The target is a RidA family protein: MAIEKKTYRSGPYQEFFAQGTLVWNILYMSGQIGIDQDGNIPADIADQMKIAYTNLQDVLAQFGADMSNIVDETYFVTDMSEFMDNAEDVYGVREAAYGSNPEVCQTLVQVLALADPNLKIEIKCTAHL

The starting minibinder is: SKRERAYAEAIRHFRNVLRWVKENFDTKKSEAIEAILLNALFFLNLLRRKLLAAGAKQKFVRQTEGLIGVGESLLRRVQAKIRRARA

Backbone model:
Amino acid sequence: MAIEKKTYRSGPYQEFFAQGTLVWNILYMSGQIGIDQDGNIPADIADQMKIAYTNLQDVLAQFGADMSNIVDETYFVTDMSEFMDNAEDVYGVREAAYGSNPEVCQTLVQVLALADPNLKIEIKCTAHL
Amino acid sequence: SKRERAYAEAIRHFRNVLRWVKENFDTKKSEAIEAILLNALFFLNLLRRKLLAAGAKQKFVRQTEGLIGVGESLLRRVQAKIRRARA
Repeated sequence: MAIEKKTYRSGPYQEFFAQGTLVWNILYMSGQIGIDQDGNIPADIADQMKIAYTNLQDVLAQFGADMSNIVDETYFVTDMSEFMDNAEDVYGVREAAYGSNPEVCQTLVQVLALADPNLKIEIKCTAHL
Repeated sequence: SKRERAYAEAIRHFRNVLRWVKENFDTKKSEAIEAILLNALFFLNLLRRKLLAAGAKQKFVRQTEGLIGVGESLLRRVQAKIRRARA
């Protein structure tokens, strides 16, 4: 029996893949990146994170969810040293997005590249509704 | 239609990407320009195939093919620039 999927597609990539896929009460979301509505990618990693979290919240809202529904988060970064050099700013952005003491598992890994060379971070989350 | 709005949004996005490339061609690292162009062309060619398979209005096909042409011209230019720098 095929699994019933509810999908959300938006933005310039909606013809290529879903931005969110709900199966039962588990929401799988495409990784979010720091591209704004005009297609701009800020140079600073913390600014990219702010935009990525805004984009994440937009996907969550389509399913009636918010940041409190997130249970697992992975950061893919292209430069670990840059990430650590900006730790106060980066964790400040994270705290602003979730509030203090988020109940969210986290993984941080460095990768050789992201899909766009200007991207410094991609944030992949799974939520429970 | 919702699907036509999606086509238009994709086309607008890649038009903006190619405009950025043109504006930054001489001031940004050539390898970054190449990577951006390869990514844009991948999705534009995929979009073209989807438009044809769906029987979409010709205006979307023409717009997409126009952007592919621009992107391919820019890609040839940046690859030539990279080859000269490596020679």

Every structure and binding outcome here comes from computation, and nothing has been measured.

Round 1 tries A10V+L47Y on the starting design, our template (the best design so far). A10, in binder helix 1, only grazes the target's P12, while L47, in helix 2, rests against the target's F16. The variant is likely a far poorer binder than the template. It cannot be placed on the target with confidence. Both side chains grow, so crowding is plausible, but neither can be singled out.

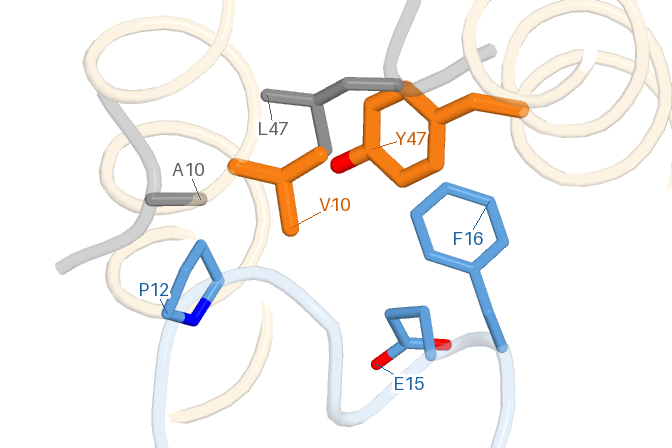
A10V+L47Y, with old side chains in gray, new ones in orange and the target's P12, E15 and F16 in blue. Only one of the repeated predictions is pictured each time, with dashes for its possible hydrogen bonds; a bond that most other predictions lack is treated as absent in the text.

Round 2 makes the replacement E9N in helix 1, where the glutamate lies against the target's G11 and P12. Our model suggests that recognition is essentially unaffected, and the template stays. The asparagine keeps only the P12 contact, so neither the negative charge nor the touch on G11 seems essential.

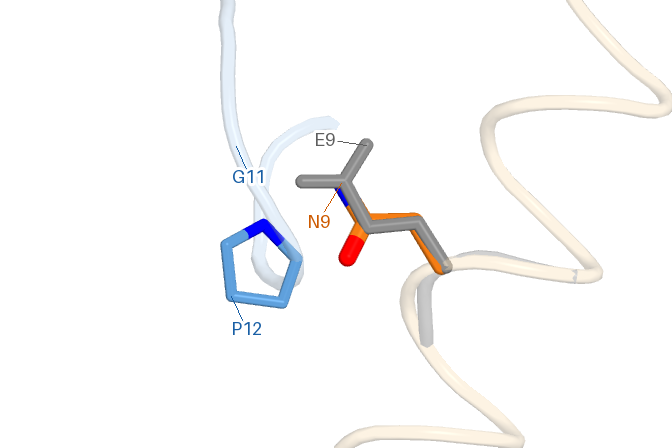
E9N beside the target's G11 and P12, with the old binder laid onto the new pose.

Round 3 tests F43M+L47I in helix 2. F43 sits against the target's Y13 and F16, and L47 shares F16. Benchmarked against the template, the variant ranks lower for predicted binding and is dropped. No reliable pose emerges. Losing an aromatic ring and moving a branch closer to the backbone could each spoil the fit against the target's rings.

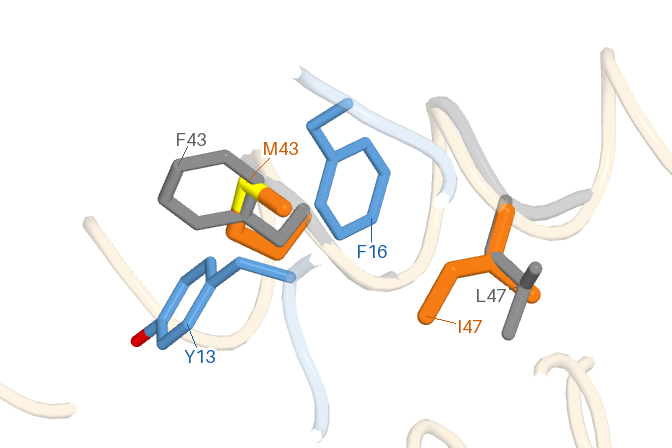
F43M+L47I laid onto the earlier pose, near the target's Y13 and F16.

Round 4 introduces N16Y at a helix 1 position with no lasting target contact. The variant should bind about as well as the template, so it is not adopted. The tyrosine forms a hydrogen bond to the target's N118, but such a bond may do little more than replace one with water.

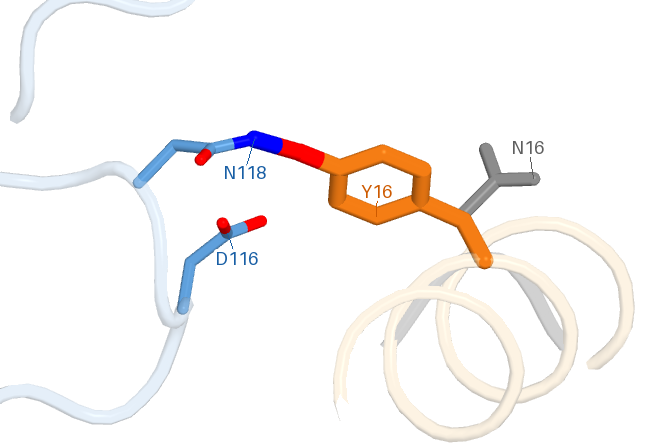
N16Y near the target's D116 and N118, with the old binder laid onto the new pose.

Round 5 brings Y7E+H13D to helix 1, where Y7 leans on the target's E15 and H13 on its P12. Predicted affinity worsens sharply, and the template stands. There is no trustworthy complex to inspect. Still, both rings give way to acids, which could cost packing surface and bring repulsion from the target's E15.

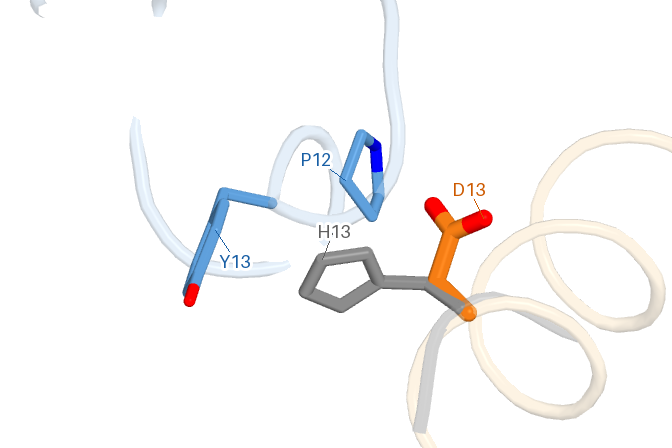
H13D laid onto the earlier pose, beside the target's P12 and Y13.

Round 6 combines F43V+L46K in helix 2. Both original residues touch the target's F16, and F43 also meets its Y13. The result is likely a much poorer binder than the template and is discarded. No convincing pose is found. Valine may be too short to cover the aromatic patch, and lysine puts a charge beside it, though their effects cannot be separated.

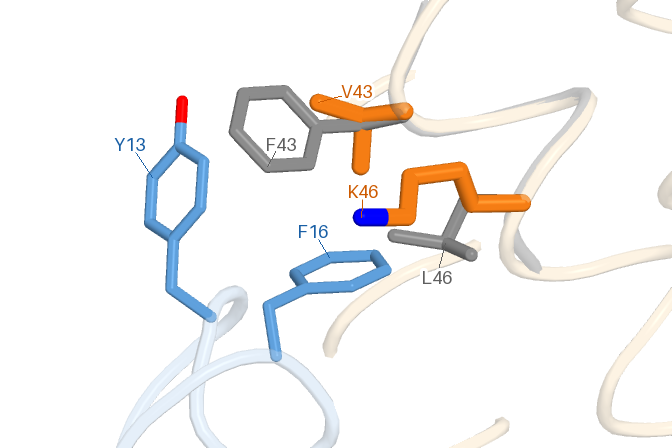
F43V+L46K laid onto the earlier pose, with the target's Y13 and F16.

Round 7 spans both helices with H13M+I36F. H13 contacts the target's P12, and I36, in helix 2, contacts P117 in a target loop. Our model suggests little effect on recognition, so the template is unchanged. The new residues keep those contacts, with methionine adding the target's Y13 and phenylalanine its A113. Meanwhile, binder E9 leaves target G11 and binder F14 leaves target Y13, so gains and losses may cancel.

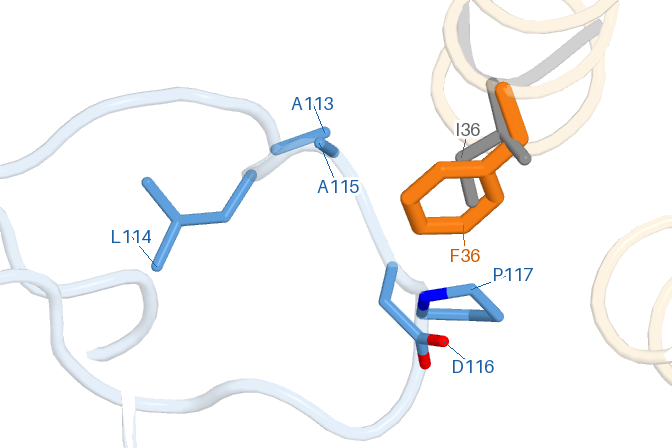
I36F along target residues A113 to P117, with the old binder laid onto the new pose.

Round 8 tries I36V, shortening the isoleucine that touches the target's P117. Against the template, this variant ranks about equally for predicted binding and is not kept. Valine still reaches the proline, which suggests that a smaller hydrophobic side chain suffices here.

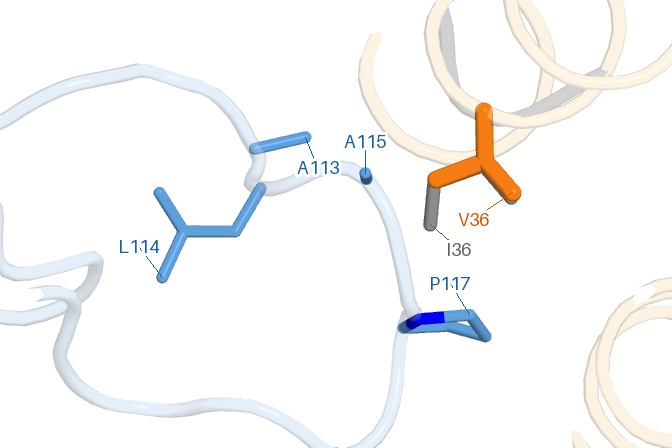
I36V near the target's A113, L114, A115 and P117, with the old binder laid onto the new pose.

Round 9 applies F43H+L47I to the helix 2 pair that covers the target's Y13 and F16. The variant should bind far less tightly than the template and is set aside. Its placement is uncertain. Histidine keeps a ring, but a smaller, more polar one that may suit this oily patch poorly. L47I could also contribute.

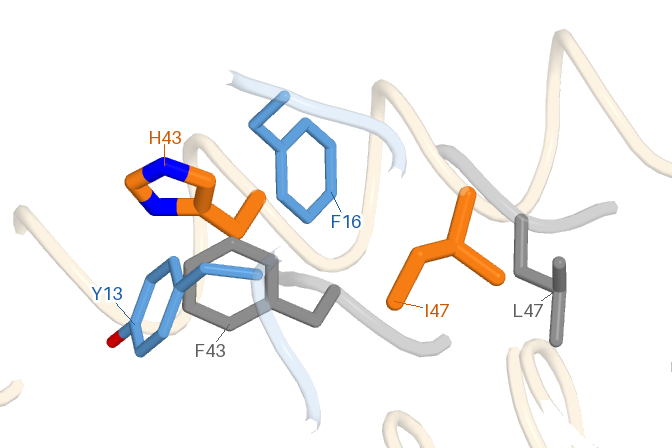
F43H+L47I with the target's Y13 and F16.

Round 10 changes neighbors in helix 1 with H13Q+F14W. H13 lies on the target's P12, and F14 on its Y13 and F16. Computed affinity worsens, and the template remains. The prediction settles on no dependable pose. Since binder position 13 accepts methionine in round 7, suspicion leans toward the bulky tryptophan, although the polar glutamine is not cleared.

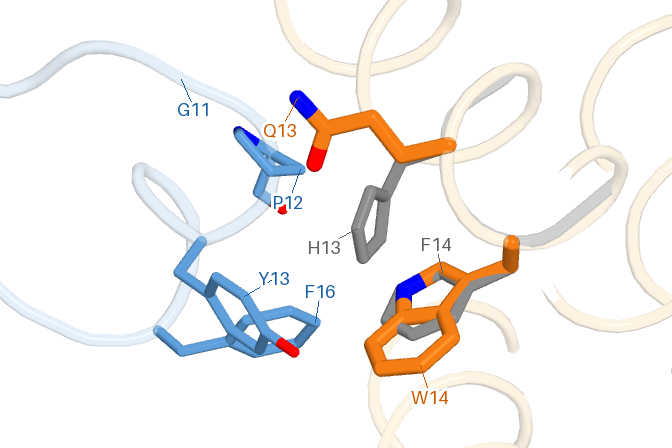
H13Q+F14W laid onto the earlier pose, near the target's G11, P12, Y13 and F16.

Round 11 tests F43W+L47I, again where the binder meets the target's Y13 and F16. This is likely a far poorer binder than the template, and it is dropped. It too lacks a credible pose. Smaller, larger, more flexible and more polar residues at position 43 all appear in losing variants, suggesting a close fit for phenylalanine. Each comes with a second replacement, however, usually L47I.

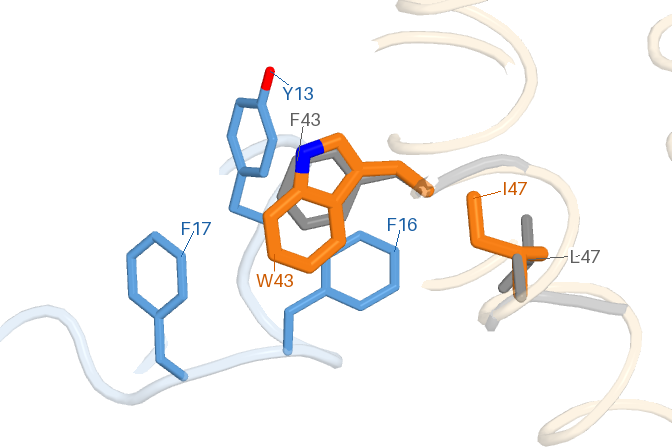
F43W+L47I laid onto the earlier pose, beside the target's Y13, F16 and F17.

Round 12 makes R3Q in helix 1, where the arginine forms a salt bridge with the target's E15. Our model suggests that recognition hardly changes, and the template keeps R3. Glutamine only brushes E15, so this bridge, near the binder's tip and perhaps exposed to water, seems to be worth little.

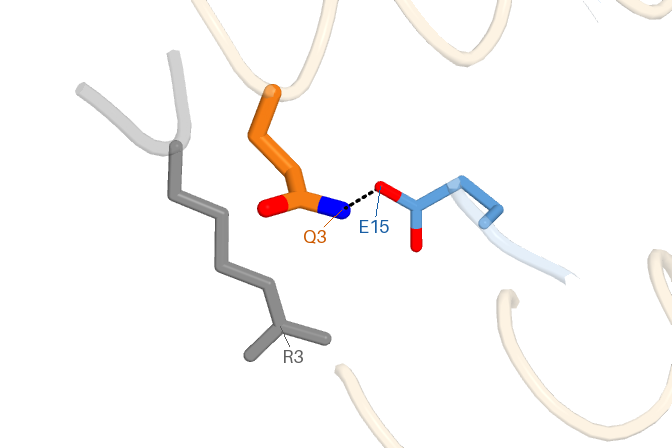
R3Q beside the target's E15.

Round 13 pairs K28M+A54R, in a binder loop and helix 2 respectively. Neither original residue makes consistent contact with the target. Benchmarked against the template, the variant ranks far higher for predicted binding and becomes the new template.

M28 now lies against the target's P117, and R54 forms a salt bridge with the target's E15 as R3 loses its own. Binder V21 and N24 also settle onto P117, and binder V17 onto the target's D116. A nonpolar methionine suits a proline ring, and arginine offers reach and charge that alanine lacks. Together they may secure both ends of the interface, but the credit cannot be divided.

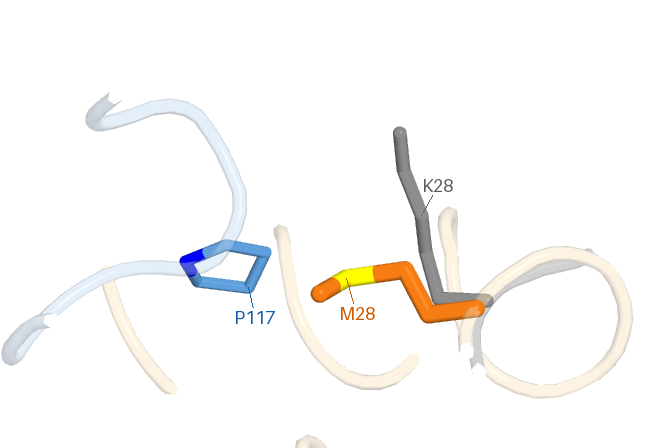
K28M beside the target's P117, with the old binder laid onto the new pose.

Round 14 tries N16H in helix 1, where the asparagine now skims the target's G39. The variant should bind less tightly than the template, so N16 stays. Histidine finds no stable partner on the target, but losing so faint a contact hardly explains the decline.

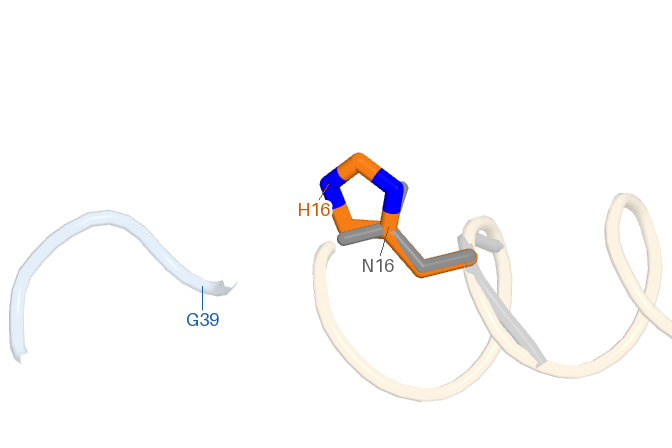
N16H near the target's G39.

Round 15 puts R3N+A6Q into helix 1. R3 now only brushes the target's E15, while A6 nestles against its Q14 and E15. Expected affinity falls steeply, and the pair is rejected. N3 has no lasting contact, and Q6 touches and hydrogen bonds to target Q14 but no longer meets E15. Elsewhere, binder E9 gains target P12 and binder V17 loses target D116. The larger residue at position 6 may shift the helix, and the tolerance of R3Q in the earlier template makes it the likelier cause.

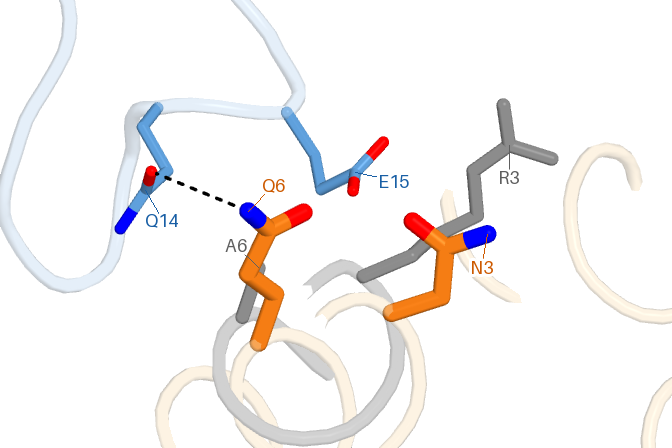
R3N+A6Q with the target's Q14 and E15.

Round 16 combines E9L+L46R. E9, in helix 1, touches the target's G11, and L46, in helix 2, touches its F16. The variant is likely a better binder than the template and takes its place. Both new residues keep those partners. Binder R12 gains a hydrogen bond to the backbone of target Q37, while binder F14 loses target F16.

Leucine may be easier to bury than glutamate, and arginine can lie along an aromatic ring, but the contacts do not reveal which matters. Position 46 evidently can hold a positive charge, which points toward F43V as the larger problem in round 6.

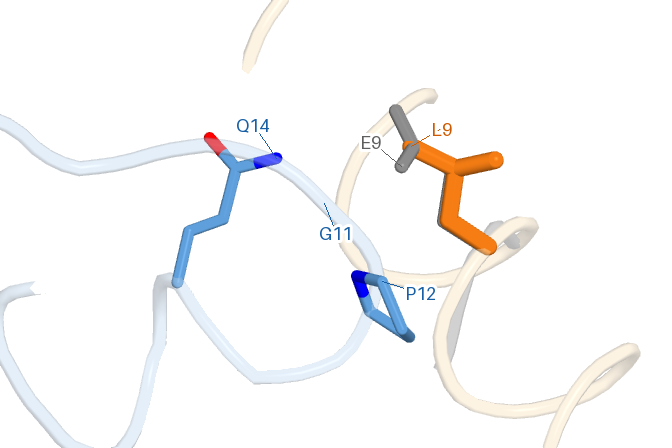
E9L near the target's G11, P12 and Q14.

Round 17 makes W20R in helix 1, where tryptophan spreads across the target's I41, D116, P117 and N118. Our model suggests that this greatly enhances recognition, and the variant becomes the template. Arginine retains all of that packing while adding a salt bridge to target D116 and a hydrogen bond to the backbone of target G39. Binder N24 also gains a hydrogen bond to target N118. Here a single replacement earns the credit, probably because its long stem still packs while its charged tip satisfies nearby polar groups.

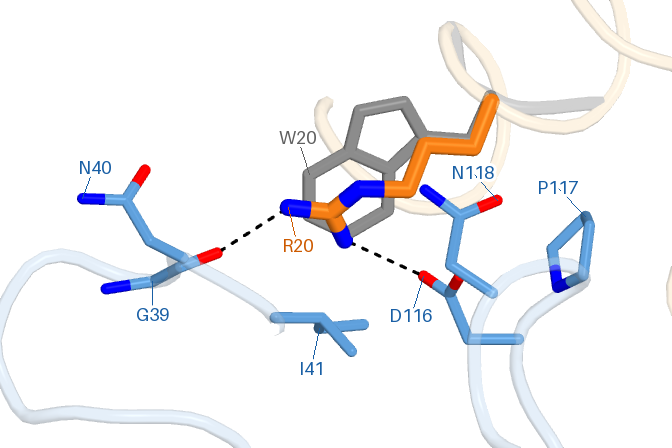
W20R among the target's G39, N40, I41, D116, P117 and N118.

Round 18 tests I36Y+R54V in helix 2. I36 now lies along the target's A113, A115, D116 and P117, and R54 pairs with its E15. Compared with the template, the variant ranks lower for predicted binding and is not kept. Tyrosine trades target A115 for L114, valine makes no lasting contact, and binder K50 slips off target F16. The lost salt bridge is the likelier cause, since position 36 accepts other side chains in earlier rounds, but tyrosine may share the blame.

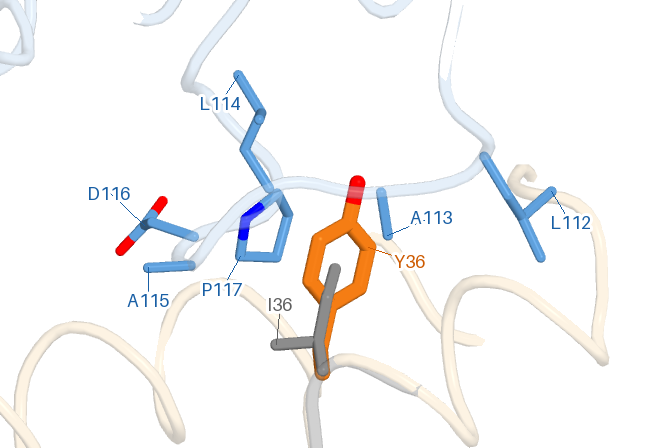
I36Y along target residues L112 to P117.

The best design overall comes from round 17. It carries E9L+W20R+K28M+L46R+A54R, has a confidently modeled interface and is predicted to bind far better than the start: SKRERAYALAIRHFRNVLRRVKENFDTMKSEAIEAILLNALFFLNRLRRKLLARGAKQKFVRQTEGLIGVGESLLRRVQAKIRRARA

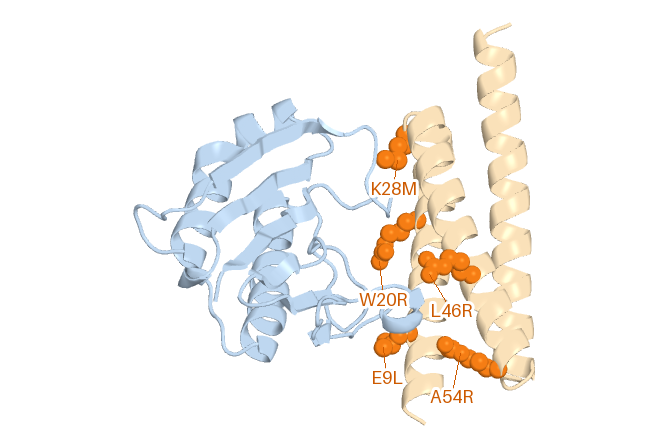
The whole final complex, with the target in pale blue, the binder in pale orange and side chains that differ from the start as orange spheres.

The predictions favor a binder that holds two regions of this target. At the aromatic patch around the target's Y13 and F16, they favor keeping binder F14, F43 and L47, with H13 against the target's P12 and Y13. Alanine is the safer choice at binder positions 6 and 10, and L9 with R46 is favored as a pair. The target's neighboring E15 is best met by long, positive side chains from helix 2, namely K50 and R54.

At the target loop from L112 to N118, the predictions favor nonpolar binder residues around P117, supplied by V21, M28 and I36, with some freedom of size at position 36. The clearest single preference is arginine at binder position 20, which packs against the loop while pairing with the target's D116 and reaching its G39 backbone.

They argue against reshaping the binder's contacts with the aromatic patch, enlarging its close-set alanines, placing acids at positions 7 and 13, or removing R54, although all of these warnings come from paired replacements. Histidine at binder position 16 is disfavored on its own. An extra hydrogen bond alone promises little, as the predicted gains come when new polar contacts join packing that is largely preserved or extended.